# Nanobody design against the Eubacterium protease Prp

The target was Prp, a ribosomal processing cysteine protease from Eubacterium.

Target sequence: MTNITFYKTNNSFVGFRVLGHSGYAEEGSDIVCAGISVLTINFINSVDSFTNDKFILNENPDKALIEFKFKSKSSEQSQLLFKSLALGLNDLYEENRDFISLDYKEV

The binding site spanned helices, neighbouring strands and loops. The binder was a 117-residue nanobody, numbered sequentially along its chain, as was the target.

Starting design: QVQLQESGGGLVQAGGSLRLSCAASGSISSFFFLGWYRQAPGKQRELVAVILGRFIYPADSVKGRFTISRDNAKNTVYLQMDSLRPEDTAVYYCNARVSLLSRDGYWGQGTQVTVSS

The two are predicted to dock like this:
């Protein structure tokens, strides 16, 4: 199961964590893992390409972990990108509830 | 499947430079995740630098000293290491994955880097 947690402060996104393997299918055939990965990578690249916001990335392939946190208050552009990420990940969660957990945490 | 082979390690004095190469047996253009990791004796393997699509992220411990890059035409990932310190002594591994959540990404065999004081 892949655990997705969005971090929020006062209704603003401040980060996320993706942890664990989905268990949907064998390596190379796991479309749940592929979908989460593409959405996540696209988000990170978009923040880097389209904004000046600074962030910290914590990544560990042995744990299937990626964690993203803004260093300071993010731009409105980053908030729109986060909403887009949350939309895509929520849609994937709704179709794959046995393989994905998705929650929001006030920090 | 893709095989990865690291090279360019060796013994170097503190303040020196090395360039590591990771040659792939096939195309790396489809891999969204390319990274360098290192493991010192008695420690866990740690992230050194990663390419996520177009984004390049060096770990804080090496920021400003190490540069990761890729050459898709040569199917090779590089790690340029400058201002080397004794604490950079480790076996350096490259890793390639199509998915961030892949259980068994492709790992190289490792190349030893030893930095003498």
């Amino acid at each position: 199961m892949t655990n997705i947690t969005f971090y929020k402060t006062n209704n603003s996104f401040v980060g996320f964590r993706v942890l664990g393997h989905s268990g949907y299918a064998e390596e190379g055939s796991d479309i749940v893992c592929a979908g989460i990965s593409v959405l996540t990578i696209n988000f990170i690249n978009s923040v880097d390409s389209f904004t000046n916001d600074k962030f910290i990335l914590n990544e560990n392939p042995d744990k299937a972990l990626i964690e993203f946190k803004f260093k300071s208050k993010s731009s409105e552009q980053s908030q729109l990108l986060f909403k887009s990420l949350a939309l895509g990940l929520n849609d994937l969660y709704e179709e794959n509830r046995d393989f994905i957990s998705l929650d929001y945490k006030e920090v | 499947q893709v095989q990865l082979q690291e090279s360019g390690g060796g013994l170097v004095q503190a303040g020196g430079s090395l360039r590591l190469s990771c040659a792939a047996s096939g195309s790396i253009s489809s891999f969204f995740f390319l990274g360098w990791y290192r493991q010192a004796p008695g420690k866990q393997r740690e992230l050194v630098a990663v390419i996520l699509g177009r984004f390049i992220y060096p770990a804080d411990s090496v920021k400003g000293r190490f540069t990761i890059s890729r050459d898709n035409a040569k199917n090779t990932v590089y790690l340029q290491m400058d201002s080397l310190r004794p604490e950079d002594t480790a076996v350096y591994y490259c890793n390639a994955r199509v998915s961030l959540l892949s259980r068994d990404g492709y790992w190289g065999q490792g190349t030893q880097v030893t930095v003498s004081s």

All structures and outcomes here were computed, and none came from an experiment. Each round mutated the working design, the best so far, and was compared with it.

## The CDR loops and the surface around target Glu59

Round 1 changed arginine 97 to glycine in CDR3, which was predicted to diminish binding. The arginine had formed a salt bridge with target Glu59 and rested against Pro61. Glycine could supply neither charge nor bulk, and the variant could not be placed reliably.

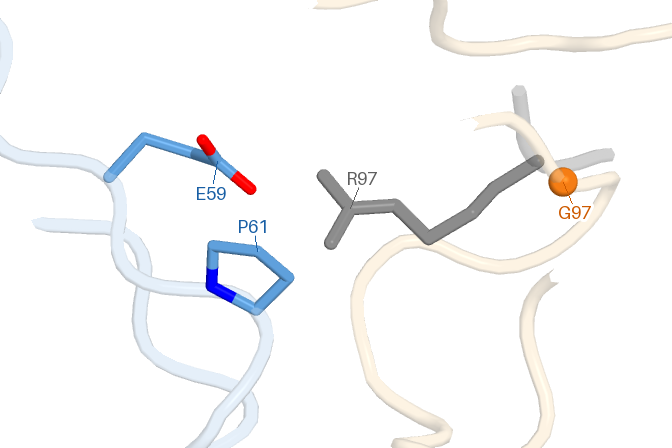
Arginine 97 to glycine near target Glu59 and Pro61, with the old side chain gray, the new one orange and target residues blue. Throughout, dashed lines are the polar contacts of just the one model drawn; the text counts only contacts that most of the models share.

Round 2 combined phenylalanine 33 to tyrosine in CDR1 with leucine 52 to glutamate in CDR2, giving what was expected to be a weaker binder. Binder Phe33 had leaned on target Glu59, and Leu52's backbone had hydrogen-bonded to target Asn45. The new pose was uncertain, though a charge near the target's isoleucines may have been unwelcome.

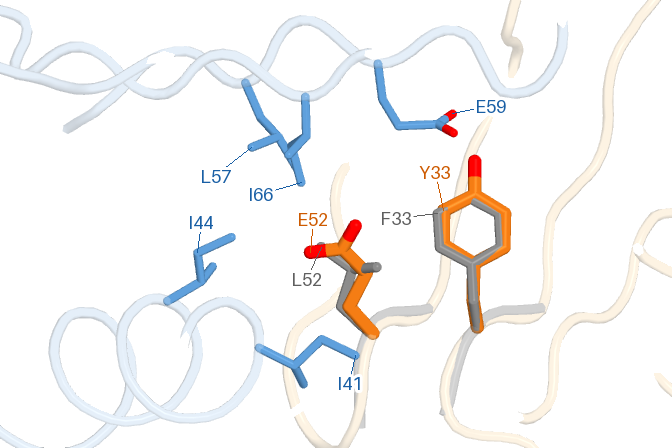
Leucine 52 to glutamate and phenylalanine 33 to tyrosine, overlaid on the earlier pose near target Ile41, Ile44 and Glu59.

In round 3, tyrosine 57 to methionine in CDR2 and arginine 103 to threonine in CDR3 left predicted binding about level. Methionine still lay against target Leu57 but lacked tyrosine's hydrogen bond to its backbone. Threonine gave up arginine's contacts with target His21 and Glu27, so neither original residue seemed indispensable. The working design was unchanged.

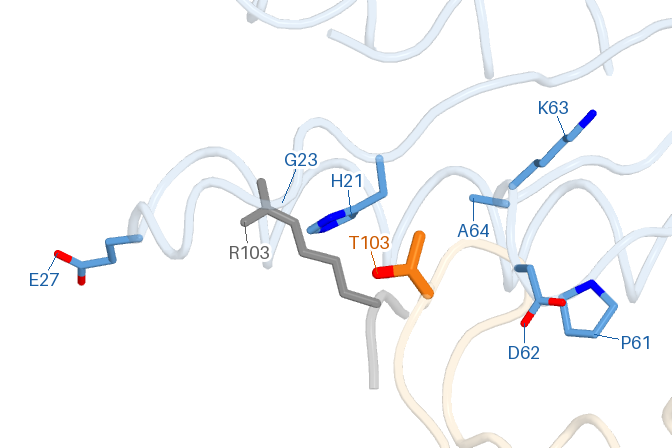
Arginine 103 to threonine, with target His21, Glu27 and Pro61 to Ala64.

Round 4, arginine 54 to histidine in CDR2 with arginine 103 to lysine, was predicted to diminish binding. Arg54 had only grazed target Asn45, and lysine preserved the charge at 103. With no dependable pose, the loss went unexplained.

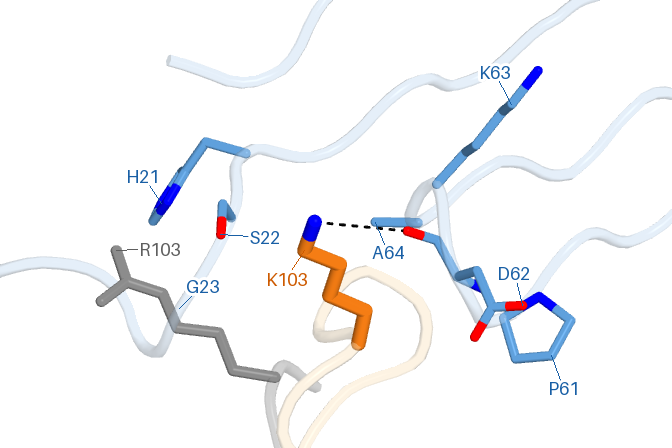
Arginine 103 to lysine, with target His21, Ser22 and Asp62.

Leucine 52 to isoleucine and serine 99 to arginine, in round 5, were expected to make a weaker binder. Ser99 in CDR3 had hydrogen-bonded to target Ser37, where a long arginine might not fit. The pose was again unresolved, and the branched isoleucine could also have been responsible.

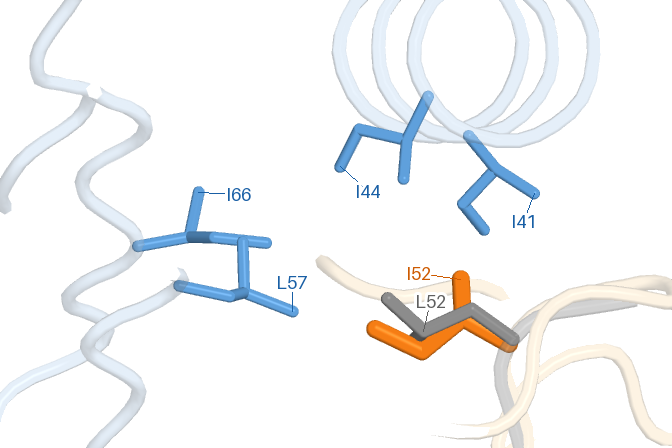
Leucine 52 to isoleucine, overlaid on the earlier pose beside target Ile41, Ile44 and Leu57.

Round 6 tried arginine 97 to leucine, and predicted binding diminished. Leucine offered hydrophobic bulk but no charge for target Glu59, and no trustworthy pose emerged. Together with the glycine result, this suggested that the salt bridge mattered.

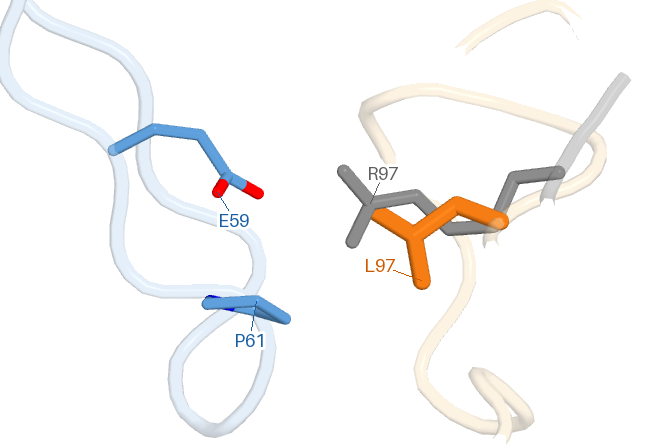
Arginine 97 to leucine, with target Glu59 and Pro61.

## CDR3 near target His21 and the flanking contacts

Round 7 paired serine 99 to glycine with arginine 103 to histidine and was predicted to boost binding. Glycine surrendered the hydrogen bond to target Ser37. His103 lost arginine's backbone bond to target Glu27, but both touched and hydrogen-bonded to His21. That bond or a more flexible loop may have helped, and both mutations entered the working design.

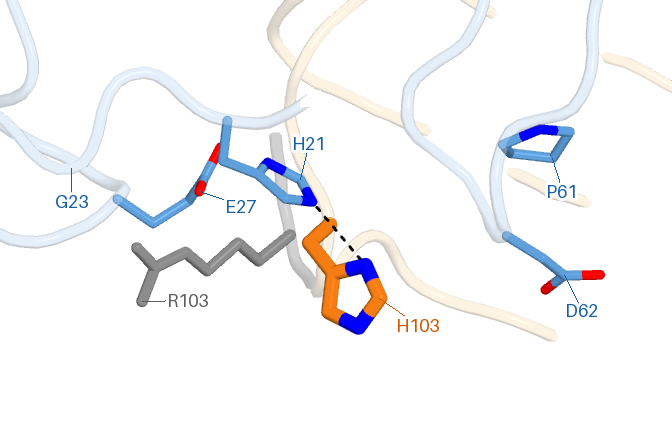
Arginine 103 to histidine, with target His21 and Glu27.

With tyrosine 57 to lysine and glycine 99 to asparagine, round 8 was expected to yield a weaker binder. Lysine hardly reached target Leu57, which tyrosine had both packed against and bonded to. Asn99 met target Cys33, but binder Leu101 lost its backbone bond to target His21, and binder Asp60 its salt bridge to target Lys71.

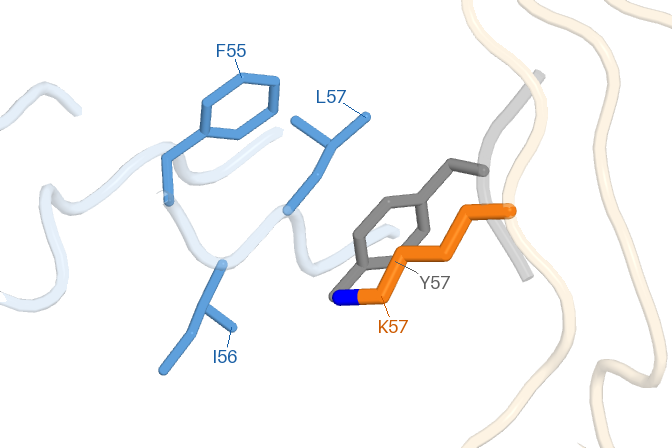
Tyrosine 57 to lysine, with target Phe55, Ile56 and Leu57.

Round 9 introduced phenylalanine 32 to tryptophan in CDR1 and leucine 101 to aspartate in CDR3, together predicted to boost binding. Tryptophan kept target Ile41 and added Val38. Aspartate left leucine's hydrophobic patch of target Val18, Cys33 and Ile36, touching Ala64 and hydrogen-bonding to His21 through its side chain. Binder Ser102 also gained a backbone bond to target Pro61. Both mutations were carried forward, their separate contributions unknown.

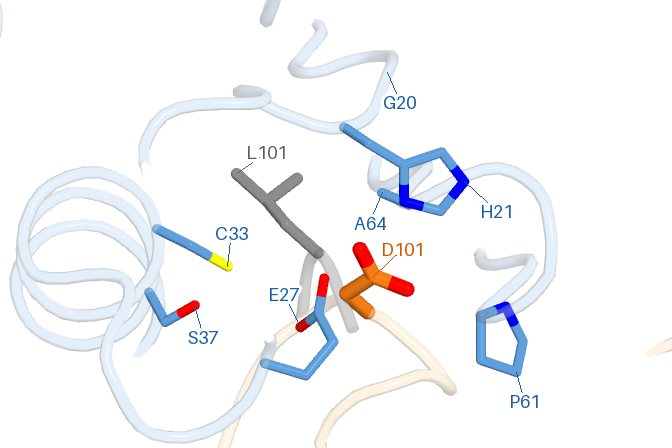
Leucine 101 to aspartate, with target His21, Cys33, Pro61 and Ala64.

Tryptophan 32 to leucine, in round 10, made little predicted difference to binding. Leucine held on to target Ile41 and let go of Val38, suggesting that the extra reach counted for little. Trp32 stayed in the working design.

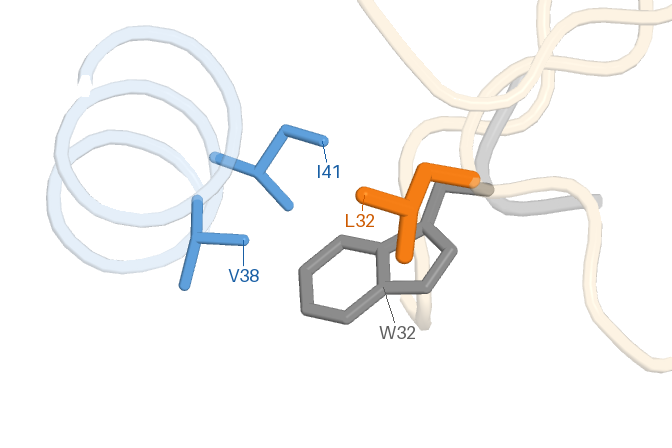
Tryptophan 32 to leucine, with target Val38 and Ile41.

## The strand edge and the hydrophobic patch

Round 11 made two CDR2 mutations, phenylalanine 55 to arginine and tyrosine 57 to isoleucine, and the result was expected to be a weaker binder. The phenylalanine had covered target Ile44, Asp48, Phe55 and Leu57, whereas arginine turned to Asn45 and Ser49. Isoleucine still touched target Leu57 but could not bond to its backbone. Lost hydrophobic cover and lost hydrogen bonding were both plausible causes.

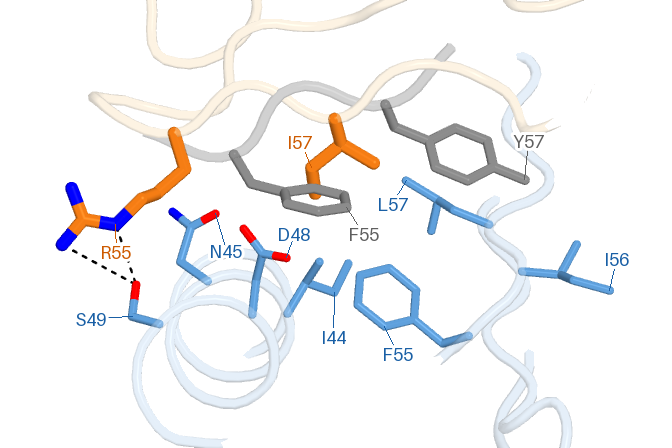
Phenylalanine 55 to arginine and tyrosine 57 to isoleucine, with target Ile44, Asn45, Ser49, Phe55 and Leu57.

In round 12, leucine 100 to tyrosine in CDR3 was predicted to boost binding. Leucine had touched target Ser37 and Ile66. Tyrosine kept Ile66 and the backbone bond to Ser37, and extended over Val18, Cys33, Ile36 and Ala64, largely the patch that binder Leu101 had vacated. It also hydrogen-bonded to target Thr2 and the Gly20 backbone. An aromatic ring with a polar tip apparently suited this pocket, and it joined the working design.

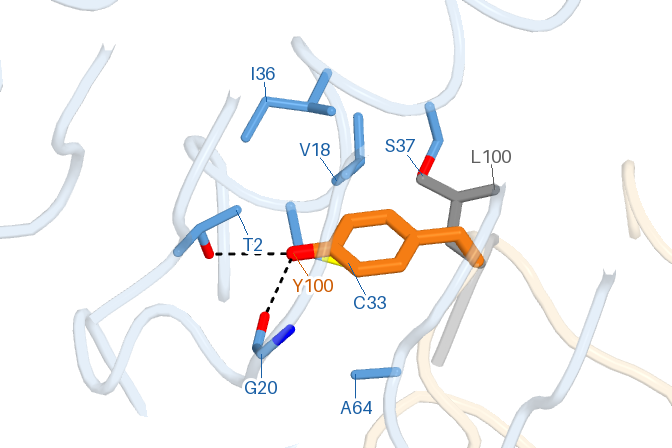
Leucine 100 to tyrosine, with target Thr2, Val18, Gly20, Cys33 and Ile36.

Round 13, tyrosine 57 to phenylalanine with aspartate 101 to asparagine, was expected to give a weaker binder. Both swaps preserved shape but cost hydrogen bonding, to the target Leu57 backbone and to His21 respectively. Binder Ser102 also lost its bonds to target Pro61. The polar groups probably mattered, though the pairing hid which mattered more.

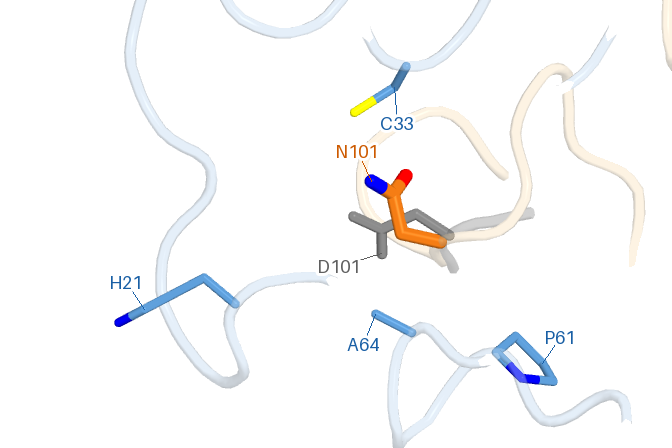
Aspartate 101 to asparagine, with target His21, Pro61 and Ala64.

Phenylalanine 55 to leucine was predicted to boost binding in round 14, and was adopted. Leucine stayed against target Asp48 and Phe55 but lost Ile44 and the backbone bond to Asn45, while binder Arg54 settled against Asn45. The contacts did not clearly explain the gain, although a smaller side chain may have let CDR2 sit more comfortably.

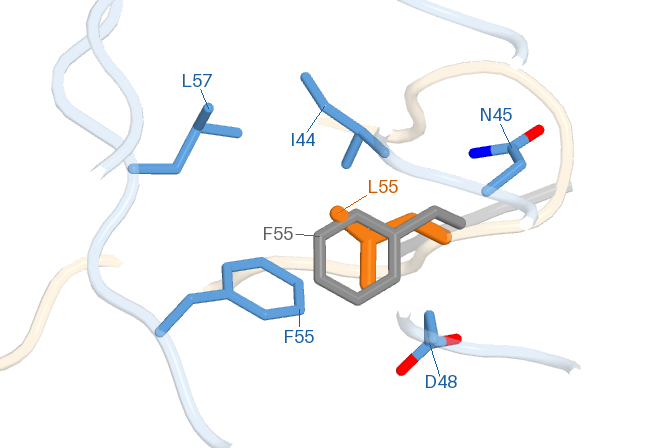
Phenylalanine 55 to leucine, with target Ile44, Asn45, Asp48 and Phe55.

Round 15 combined tyrosine 57 to glutamine with arginine 97 to serine and was expected to produce a far weaker binder. Neither new residue kept a lasting hold on the target, so the bond to the Leu57 backbone and the Glu59 salt bridge vanished together. New contacts from binder Ser102 and His103 evidently did not compensate.

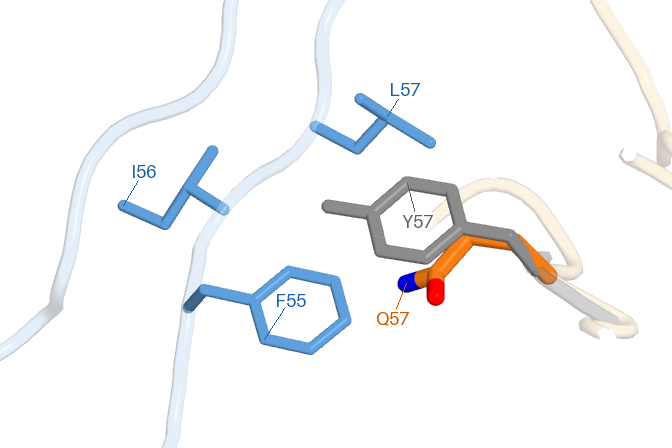
Tyrosine 57 to glutamine, with target Phe55, Ile56 and Leu57.

Round 16 tested tyrosine 57 to lysine alone, which was predicted to diminish binding. Lysine merely brushed target Phe55 and Leu57, losing tyrosine's packing and hydrogen bond. Since methionine had been tolerated in round 3, albeit alongside another mutation, the lost packing may have been the greater cost.

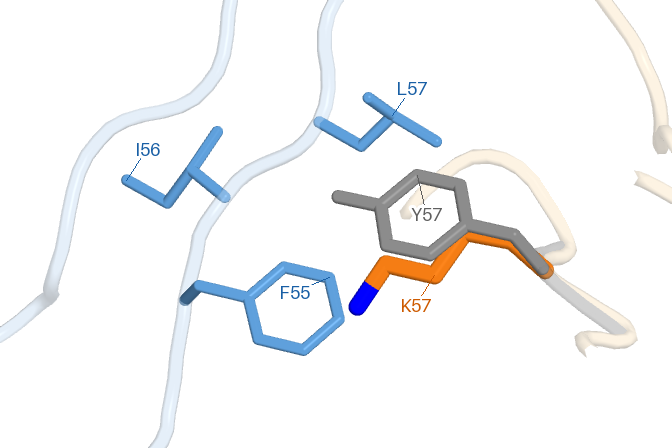
Tyrosine 57 to lysine, with target Phe55 and Leu57.

## The interface as a whole

The best design came from round 14 and carried Trp32, Leu55, Gly99, Tyr100, Asp101 and His103. It was expected to be a far stronger binder than the starting design, and its interface was modelled with confidence.

Final design: QVQLQESGGGLVQAGGSLRLSCAASGSISSFWFLGWYRQAPGKQRELVAVILGRLIYPADSVKGRFTISRDNAKNTVYLQMDSLRPEDTAVYYCNARVGYDSHDGYWGQGTQVTVSS

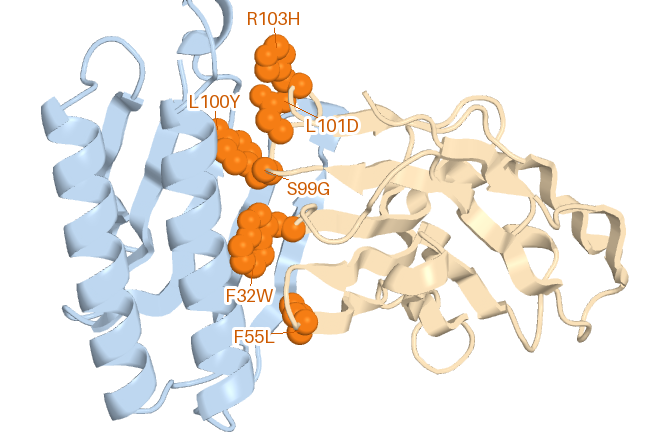
The final complex, with the target pale blue, the binder pale orange and the side chains changed from the start as orange spheres.

The predictions favored a CDR3 with arginine at 97 to pair with target Glu59, and tyrosine at 100 to fill the pocket around target Val18, Cys33 and Ile36 while bonding to Thr2 and Gly20. They also favored glycine at 99, aspartate at 101 beside target His21, and histidine at 103, though each was tested only with another mutation.

Elsewhere, they favored leucine over phenylalanine at binder position 55, tyrosine at 57 against the target's strand edge, and a hydrophobic residue at 32 over target Ile41. Framework Tyr37, Arg45 and Trp107, never mutated, met target Glu59, Pro61 and Asp62.

The clearest things to avoid were removing the positive charge at binder position 97 and placing lysine at 57. Larger residues at 99, replacements at 52 and arginine at 55 also accompanied weaker predicted binding, but only in paired mutations.